# Edits to a minibinder against a TlpA family protein disulfide reductase

The target was a bacterial TlpA family protein disulfide reductase.

Target sequence: MLLCAVLVSGWSGVSLAQPPVGGTLPEFTLSAPKDGGEKSYLGLSWLNRSFRIPELKAQVVIVEIFSMYCPYCQAEAPKVNQLYGMIEGNPVLKGKIKILGIGVGNSPYEVGVFKKKYNIPFPLFPDGDFRIHKLMGEVRTPYFIGVKIGSDGSHSVFYSKLGAFDSADSFLKSVIRLSGLQ

Starting binder sequence: ESAEEYRKEFEEAGLKYIPAPSSSGSGLIAITDDGTAVAPSPLLHASAPSDPEGRKRELADFEASLKKALRKAGIKDFEIDTSNPYQFKVRIR

Computed backbone of the complex, before any changes:
């Protein structure tokens, strides 16, 4: 009987929504980066073959949903790099706020080309089959999600918006304010 | 400069490119060794319409532009699979 209820809740014909502010991320795993520097950045050990974003050793994770073929994502890349540099250059924020990107419809190779082309210093992950894209409500790109991770492993979304942010400085201030850091 | 750099990187991996509709971003479409090409749809872009009718018009316009670009590139015998609204597949003969 409970399995029949699970099959009925398989109303997977109902469109998934983007993660709402106050909600949680959908359930999915990412493959651990092969690069040792990126593993260290994410706080992953050699034992981690995969991870969920709420498992990361951070207080805040900023997630960019992007596509290498999207001109708005290409234009946004320098500002996201600037944001990364501001975080890593601030001893109070470093290690507390981490950034990653998910390339919807992009293969591991395509993600690598984008990372190299725009000198992206944070980890990028493929979503070549649009699986994560579907779970995220089929958002347009670039889409930014801010996730707060509690010390008990709980998490909540504090930012969920389509489109470019205005400046790295103003966005970082918003992230700090909305997440409750400091 | 980004289009030329993408072309070089993908060509080193053995992929071929053709001009794409201007709305596709980089202006290039990747062709795999088996003759299948992937044409990313503008529906992923932030500027894309969110309403069903607007999405339908956008996809129809994109398909028409893609066909025009393929023919301009000298590709006359092709099929376009539109079943994925975010990424069309083009089979080239």
């Amino acid at each position: 009987m409970l399995l029949c209820a699970v099959l009925v809740s398989g109303w997977s014909g109902v469109s998934l929504a983007q993660p709402p502010v106050g909600g949680t991320l959908p359930e999915f795993t990412l493959s651990a980066p092969k690069d040792g520097g990126e593993k260290s950045y994410l706080g992953l050990s050699w034992l981690n073959r995969s991870f969920r974003i709420p498992e990361l050793k951070a207080q805040v994770v900023i997630v960019e949903i992007f596509s290498m073929y999207c001109p708005y994502c290409q234009a946004e890349a320098p500002k996201v790099n600037q944001l990364y540099g501001m975080i890593e250059g601030n001893p109070v924020l470093k290690g507390k706020i981490k950034i990653l990107g998910i390339g919807v419809g992009n293969s591991p190779y395509e993600v690598g080309v984008f990372k190299k082309k725009y000198n992206i210093p944070f980890p990028l992950f493929p979503d070549g089959d649009f699986r994560i894209h579907k779970l995220m409500g089929e958002v347009r790109t670039p889409y930014f999600i801010g996730v707060k991770i509690g010390s008990d492993g709980s998490h909540s979304v504090f930012y969920s918006k389509l489109g470019a942010f205005d400046s790295a400085d103003s966005f970082l201030k918003s992230v700090i304010r909305l997440s409750g850091l400091q | 400069e980004s289009a030329e750099e993408y072309r070089k990187e993908f060509e080193e991996a053995g992929l071929k490119y053709i001009p794409a509709p201007s709305s596709s971003g980089s202006g290039l479409i990747a062709i795999t060794d088996d003759g299948t090409a992937v044409a990313p749809s503008p529906l992923l872009h932030a500027s894309a319409p969110s309403d069903p009718e607007g999405r339908k018009r956008e996809l129809a316009d994109f398909e028409a532009s893609l066909k025009k670009a393929l023919r301009k590139a000298g590709i006359k015998d092709f099929e376009i699979d539109t079943s994925n609204p975010y990424q069309f597949k083009v089979r080239i003969r």

All structures and binding effects were predicted by computation, not measured.

## Round 1: Ala30 to Leu, His45 to Asp, Lys72 to Ser, Gln87 to Arg

Following these four binder edits, predicted binding was enhanced over the starting design, and the variant became the incumbent. Arg87, on a strand, kept the glutamine's contacts with the target's Gly105 backbone and Phe130, and added a salt bridge to target Glu110. Loop residue Asp45 stayed against target Cys70 and Tyr72 but left Pro71. Leu30 grazed target Tyr69 and Glu110, while binder position 72 remained outside the interface. The new charge pair may have helped, but no edit was tested alone.

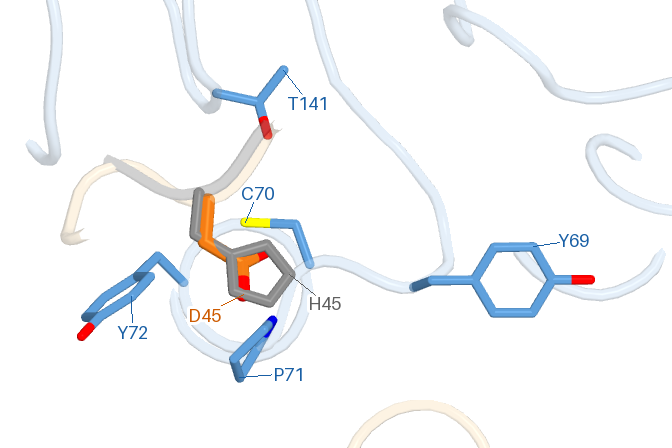
His45 to Asp near target Cys70, Pro71 and Tyr72, with the old side chain gray, the new one orange and target residues blue. The close-ups each come from a single predicted structure, whose polar contacts are dashed; a bond that most other predictions lack is treated as absent in the text.

## Round 2: Leu15 to Asp, Ala48 to Ser

These two loop edits made predicted binding much weaker, and the incumbent stayed. Leu15 had rested against target Tyr109, which Asp15 only brushed. Ser48 preserved the backbone hydrogen bond to target Arg140. Replacing a hydrophobic contact with a charge was the likelier cause, though it was not isolated.

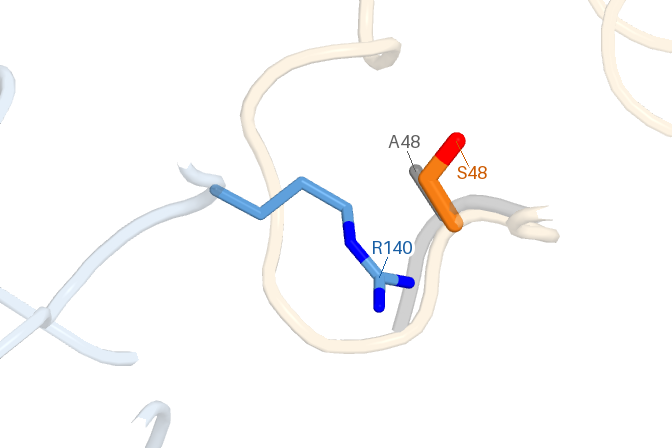
Ala48 to Ser beside target Arg140.

## Round 3: Tyr86 to Pro, Arg87 to Glu

Given these edits, predicted binding dropped sharply, and no reliable pose emerged. Tyr86 had lain against target Phe130, His133 and Glu138, hydrogen-bonding to the last. Proline removed that ring and hydroxyl, while Glu87 would face target Glu110 with a like charge. Either could explain the loss.

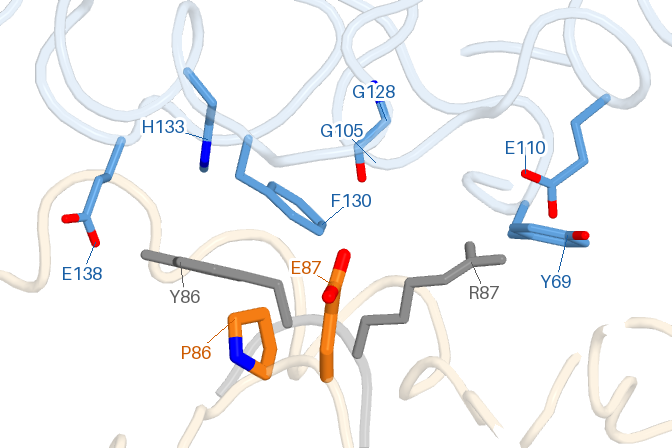
Tyr86 to Pro and Arg87 to Glu, overlaid on the earlier pose near target Glu110, Phe130, His133 and Glu138.

## Round 4: Leu28 to Pro

Computationally, the binder carrying Leu28 to Pro bound comparably to the incumbent, which was retained. Both nonpolar side chains lay against target Tyr69, suggesting that either could supply this loop contact.

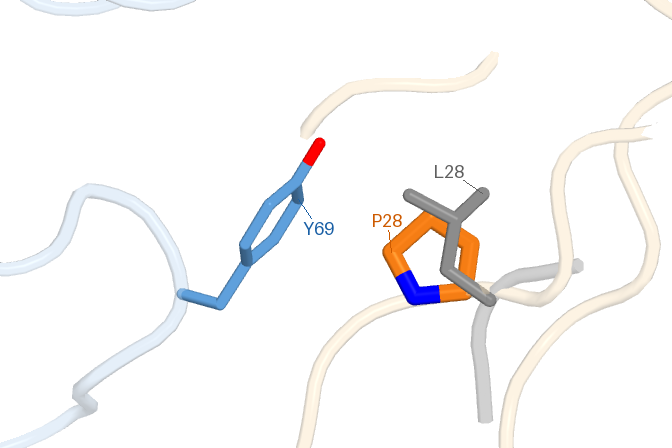
Leu28 to Pro beside target Tyr69.

## Round 5: Tyr6 to Arg, Leu30 to Met, Leu44 to Tyr, Asn84 to Arg

With these edits, the binder was predicted to rank far below the incumbent, and it could not be placed with confidence. Tyr6, in the first helix, had nestled among target Met68, Val113, Lys117 and Tyr118, where arginine would bring positive charge near a lysine. Leu44 had fitted against target Val104 and His133, possibly too snugly for tyrosine. Leu30 had been marginal, and Asn84 had touched target Phe130. The individual effects could not be separated.

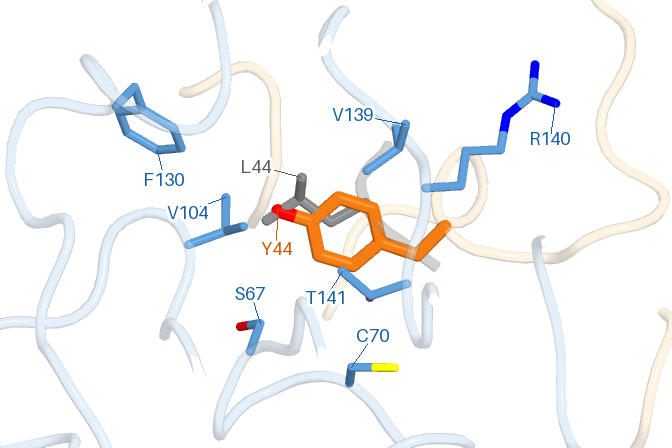
Leu44 to Tyr among target Val104, Phe130 and Thr141.

## Round 6: Ser2 to Trp, Ser26 to Ile, Ser47 to Glu, Tyr86 to Arg

These four loop edits were flagged as probably binding far more loosely than the incumbent, with no dependable pose. Ser2 and Ser26 had skimmed target Tyr69, and Ser47 had hydrogen-bonded to target Tyr72. Larger replacements may have crowded these sites, or the loss of the Tyr86 ring from target Phe130 and His133 may have dominated.

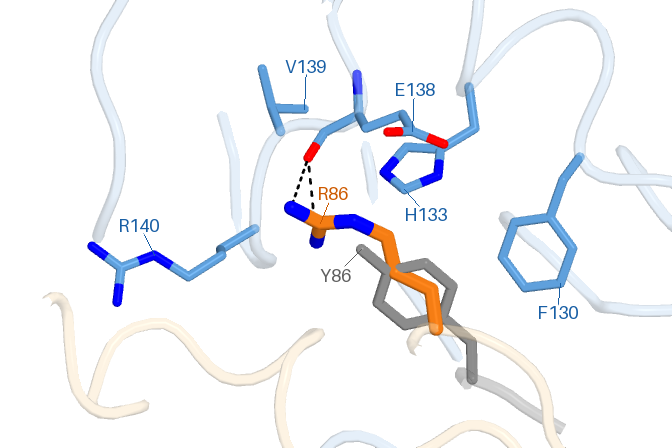
Tyr86 to Arg near target Phe130, His133 and Glu138.

## Round 7: Ser2 to Trp, Leu44 to Tyr, Ala48 to Leu, Asn84 to Ile

Following these edits, predicted binding was greatly reduced, and the pose was uncertain. Leu44 and Ala48 had made backbone hydrogen bonds to target Thr141 and Arg140, respectively. Extra bulk may have pushed their loop away, although the changes at positions 2 and 84 could also have contributed.

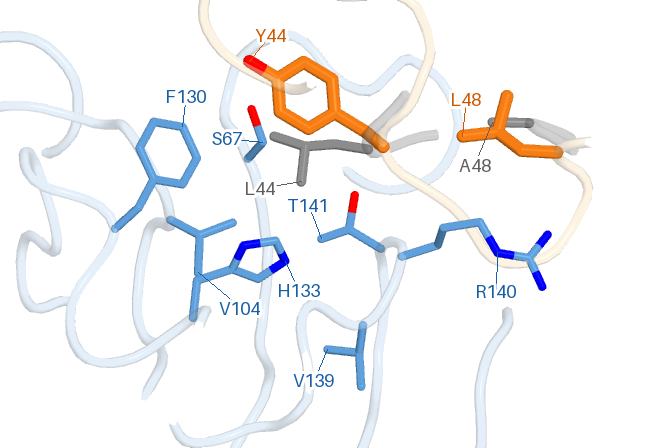
Leu44 to Tyr and Ala48 to Leu, overlaid on the earlier pose near target Val104, Arg140 and Thr141.

## Round 8: Leu44 to Pro

Leu44 to Pro alone made predicted binding far weaker and left no credible pose. Leucine had combined side-chain contact at target Val104 and His133 with backbone pairing to Thr141. Proline is shorter, lacks an amide hydrogen and restricts the backbone, so it plausibly disrupted both roles.

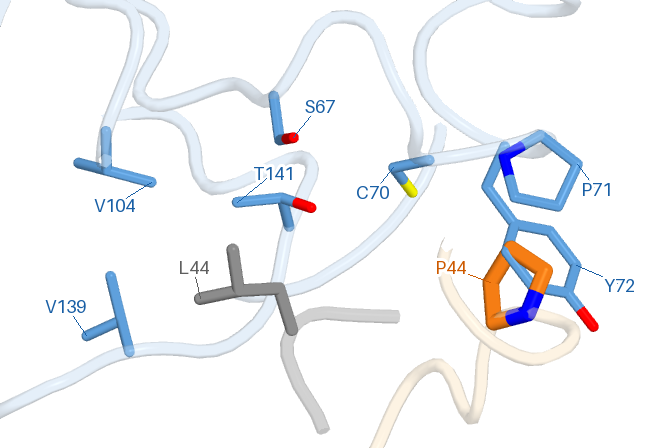
Leu44 to Pro, overlaid on the earlier pose near target Val104 and Thr141.

## Round 9: Ser2 to Asp

Given Ser2 to Asp, predicted binding dropped, and the incumbent stood. The serine's light contacts with target Tyr69 and Gln74 disappeared. Nearby, binder Glu5 gained a salt bridge to target Lys117 but lost its backbone hydrogen bond there and its hold on Tyr118. The added charge may have unsettled the start of the first helix.

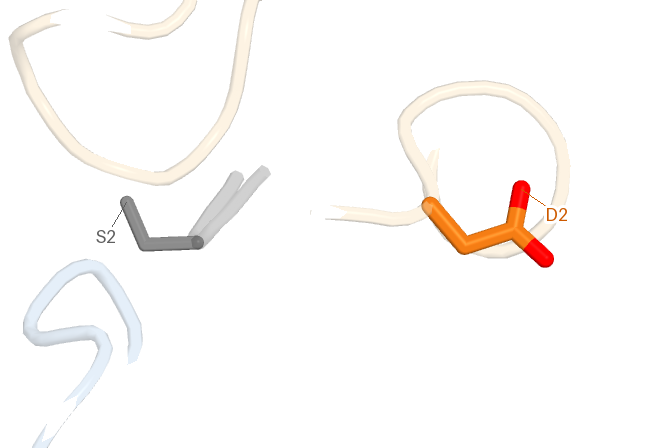
Ser2 to Asp, with the old binder overlaid on the new pose and no target residue close enough to draw.

## Round 10: Ser26 to Ala, Ala37 to Gly

Computationally, the binder carrying these two edits bound favorably compared with the incumbent and replaced it. Ala26 gave up the serine's faint contact with target Tyr69, and strand position 37 made no lasting contact before or after. Binder Glu9 gained a backbone hydrogen bond to target Tyr109, while Glu5 and Leu15 lost some packing. These shifts did not clearly explain the gain.

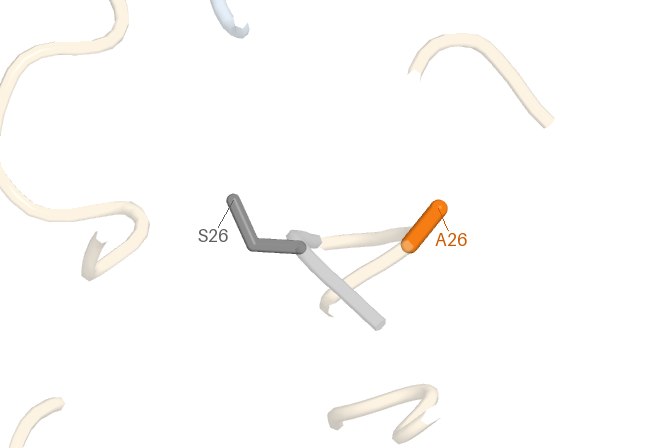
Ser26 to Ala, with the old binder overlaid on the new pose and no target residue close enough to draw.

## Round 11: Tyr17 to Phe

With Tyr17 to Phe, the binder was predicted to rank alongside the incumbent, and the edit was not kept. Neither residue engaged the target from this strand. Binder Arg87 exchanged its salt bridge to target Glu110 for a hydrogen bond to the Gly128 backbone, suggesting that the bridge was dispensable.

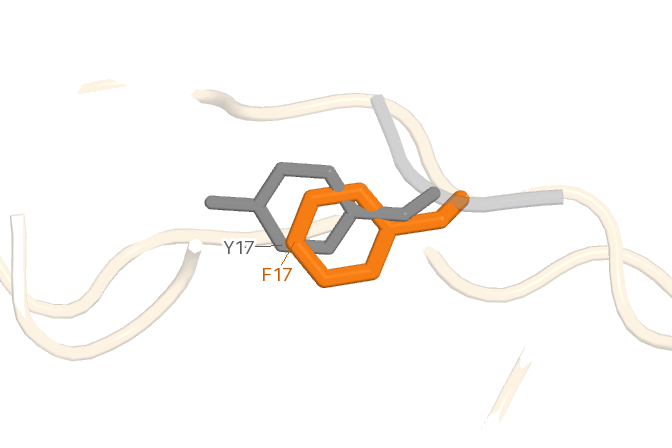
Tyr17 to Phe, with no target residue close enough to draw.

## Round 12: Ser47 to Asp

Ser47 to Asp was flagged as probably indistinguishable from the incumbent in binding, and was set aside. Aspartate, another short polar residue, reproduced the serine's packing and hydrogen bond with target Tyr72.

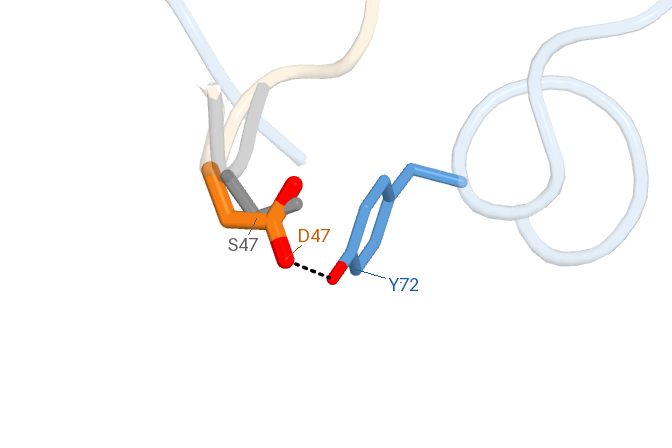
Ser47 to Asp beside target Tyr72.

## Round 13: Phe10 to Val, Pro40 to Val

Following these edits, predicted binding was strongly reduced. Phe10 had reached from the first helix to target Met68, Tyr69 and Tyr109, whereas Val10 held none of them. Val40, on a strand, kept the proline's contact with target Tyr69. The contacts therefore pointed to the missing aromatic ring, although the edits were not separated.

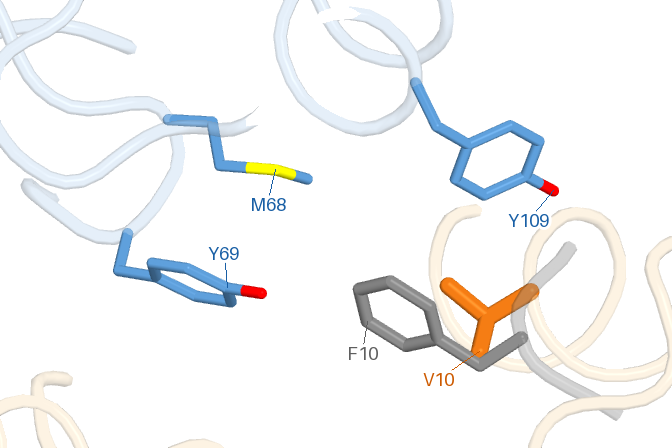
Phe10 to Val near target Met68, Tyr69 and Tyr109.

## Round 14: Asp45 to Leu

Asp45 to Leu made predicted binding essentially no different, and aspartate stayed. Leucine met the same target residues, Cys70 and Tyr72, so the negative charge appeared unnecessary.

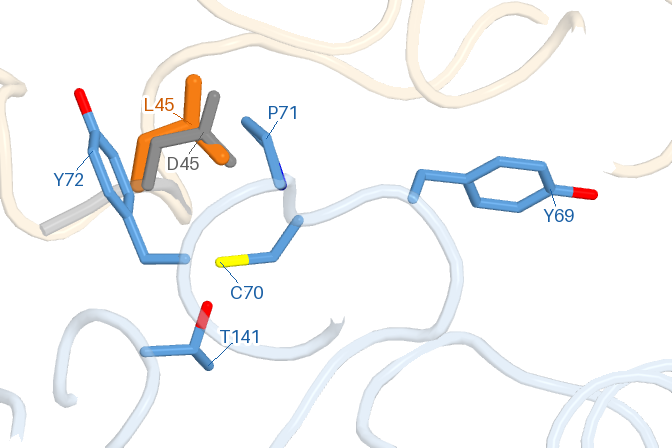
Asp45 to Leu near target Cys70 and Tyr72.

## Round 15: Leu28 to Pro

Given Leu28 to Pro, now alongside Ala26 and Gly37, predicted binding rose, and the variant became the incumbent. Proline again preserved the contact with target Tyr69. Binder Glu5, Phe10 and Asp45 gained packing against target Lys117, Glu110 and Pro71, respectively, while Ser2 and Tyr6 lost contacts. Proline may have stiffened the loop, but because it was neutral in round 4, any benefit seemed to depend on context.

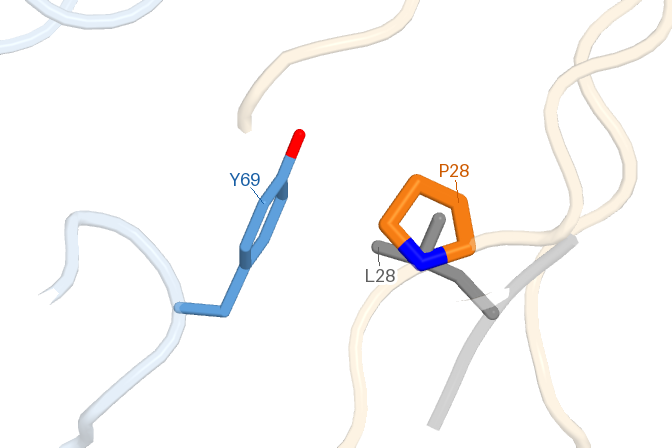
Leu28 to Pro beside target Tyr69.

## Round 16: Tyr6 to Glu, Ala13 to Leu, Ala46 to Met, Tyr86 to Phe

Computationally, the binder carrying these edits bound very unfavorably compared with the incumbent. Glu6 lost the tyrosine's contacts with target Met68, Tyr69 and Val113, and only grazed Gln74 and Lys117. Leu13 shifted its packing from target Tyr109 to Val113. Met46 reached target Gly163 but lost the backbone hydrogen bond to Arg140, and Phe86 could not hydrogen-bond to target Glu138. Position 6 lost the most contact, but its share of the effect was unresolved.

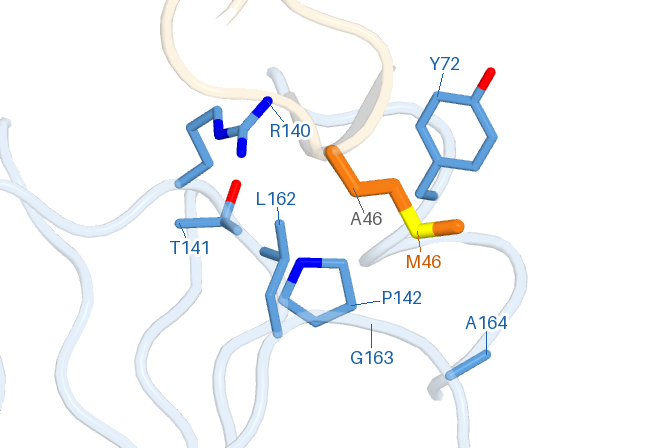
Ala46 to Met near target Tyr72, Arg140, Leu162 and Gly163.

## Round 17: Glu9 to Lys

With Glu9 to Lys, the binder was predicted to rank far below the incumbent. This helical glutamate had formed a salt bridge with target Lys117 and touched Val113. Lysine lost both contacts and sat near target Lys116, so charge repulsion was the probable cause.

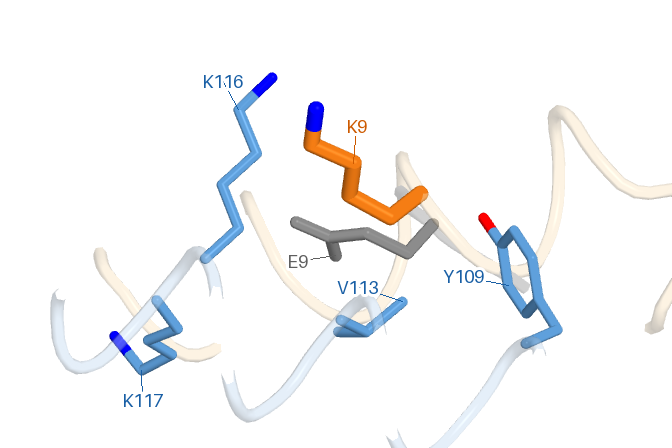
Glu9 to Lys near target Val113, Lys116 and Lys117.

## Final design

The round 15 design was the best overall, with a confidently modelled interface and far stronger predicted binding than the start. It carried Ser26 to Ala, Leu28 to Pro, Ala30 to Leu, Ala37 to Gly, His45 to Asp, Lys72 to Ser and Gln87 to Arg.

Final sequence: ESAEEYRKEFEEAGLKYIPAPSSSGAGPILITDDGTGVAPSPLLDASAPSDPEGRKRELADFEASLKKALRSAGIKDFEIDTSNPYRFKVRIR

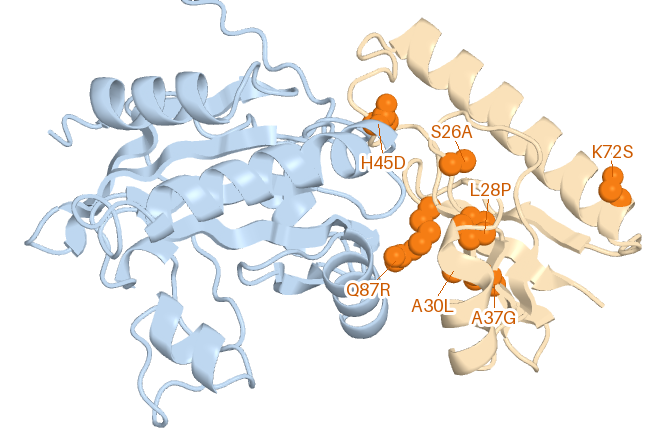
The final complex, with the target pale blue, the binder pale orange and side chains that differ from the start as orange spheres.

## What the predictions favored

In the first helix, the predictions favored aromatic Tyr6 and Phe10 against target Met68 and Tyr69, and acidic Glu9 facing target Lys116 and Lys117. Nonpolar binder residues at 28 and 40 also covered target Tyr69.

In the central loop, they favored leucine at 44, against target Val104 and His133, and small residues at 46 and 48, with the backbone bonded to target Arg140 and Thr141. Position 45 accepted aspartate or leucine, and 47 serine or aspartate. Around target Phe130, the best designs used Tyr86, whose hydroxyl reached target Glu138, and Arg87, which bonded to the target backbone.

Single edits argued against Pro44, Lys9 and Asp2. Combined edits suggested, less firmly, avoiding Tyr44, Asp15, Glu87 and any replacement of the aromatic residues at 6, 10 and 86.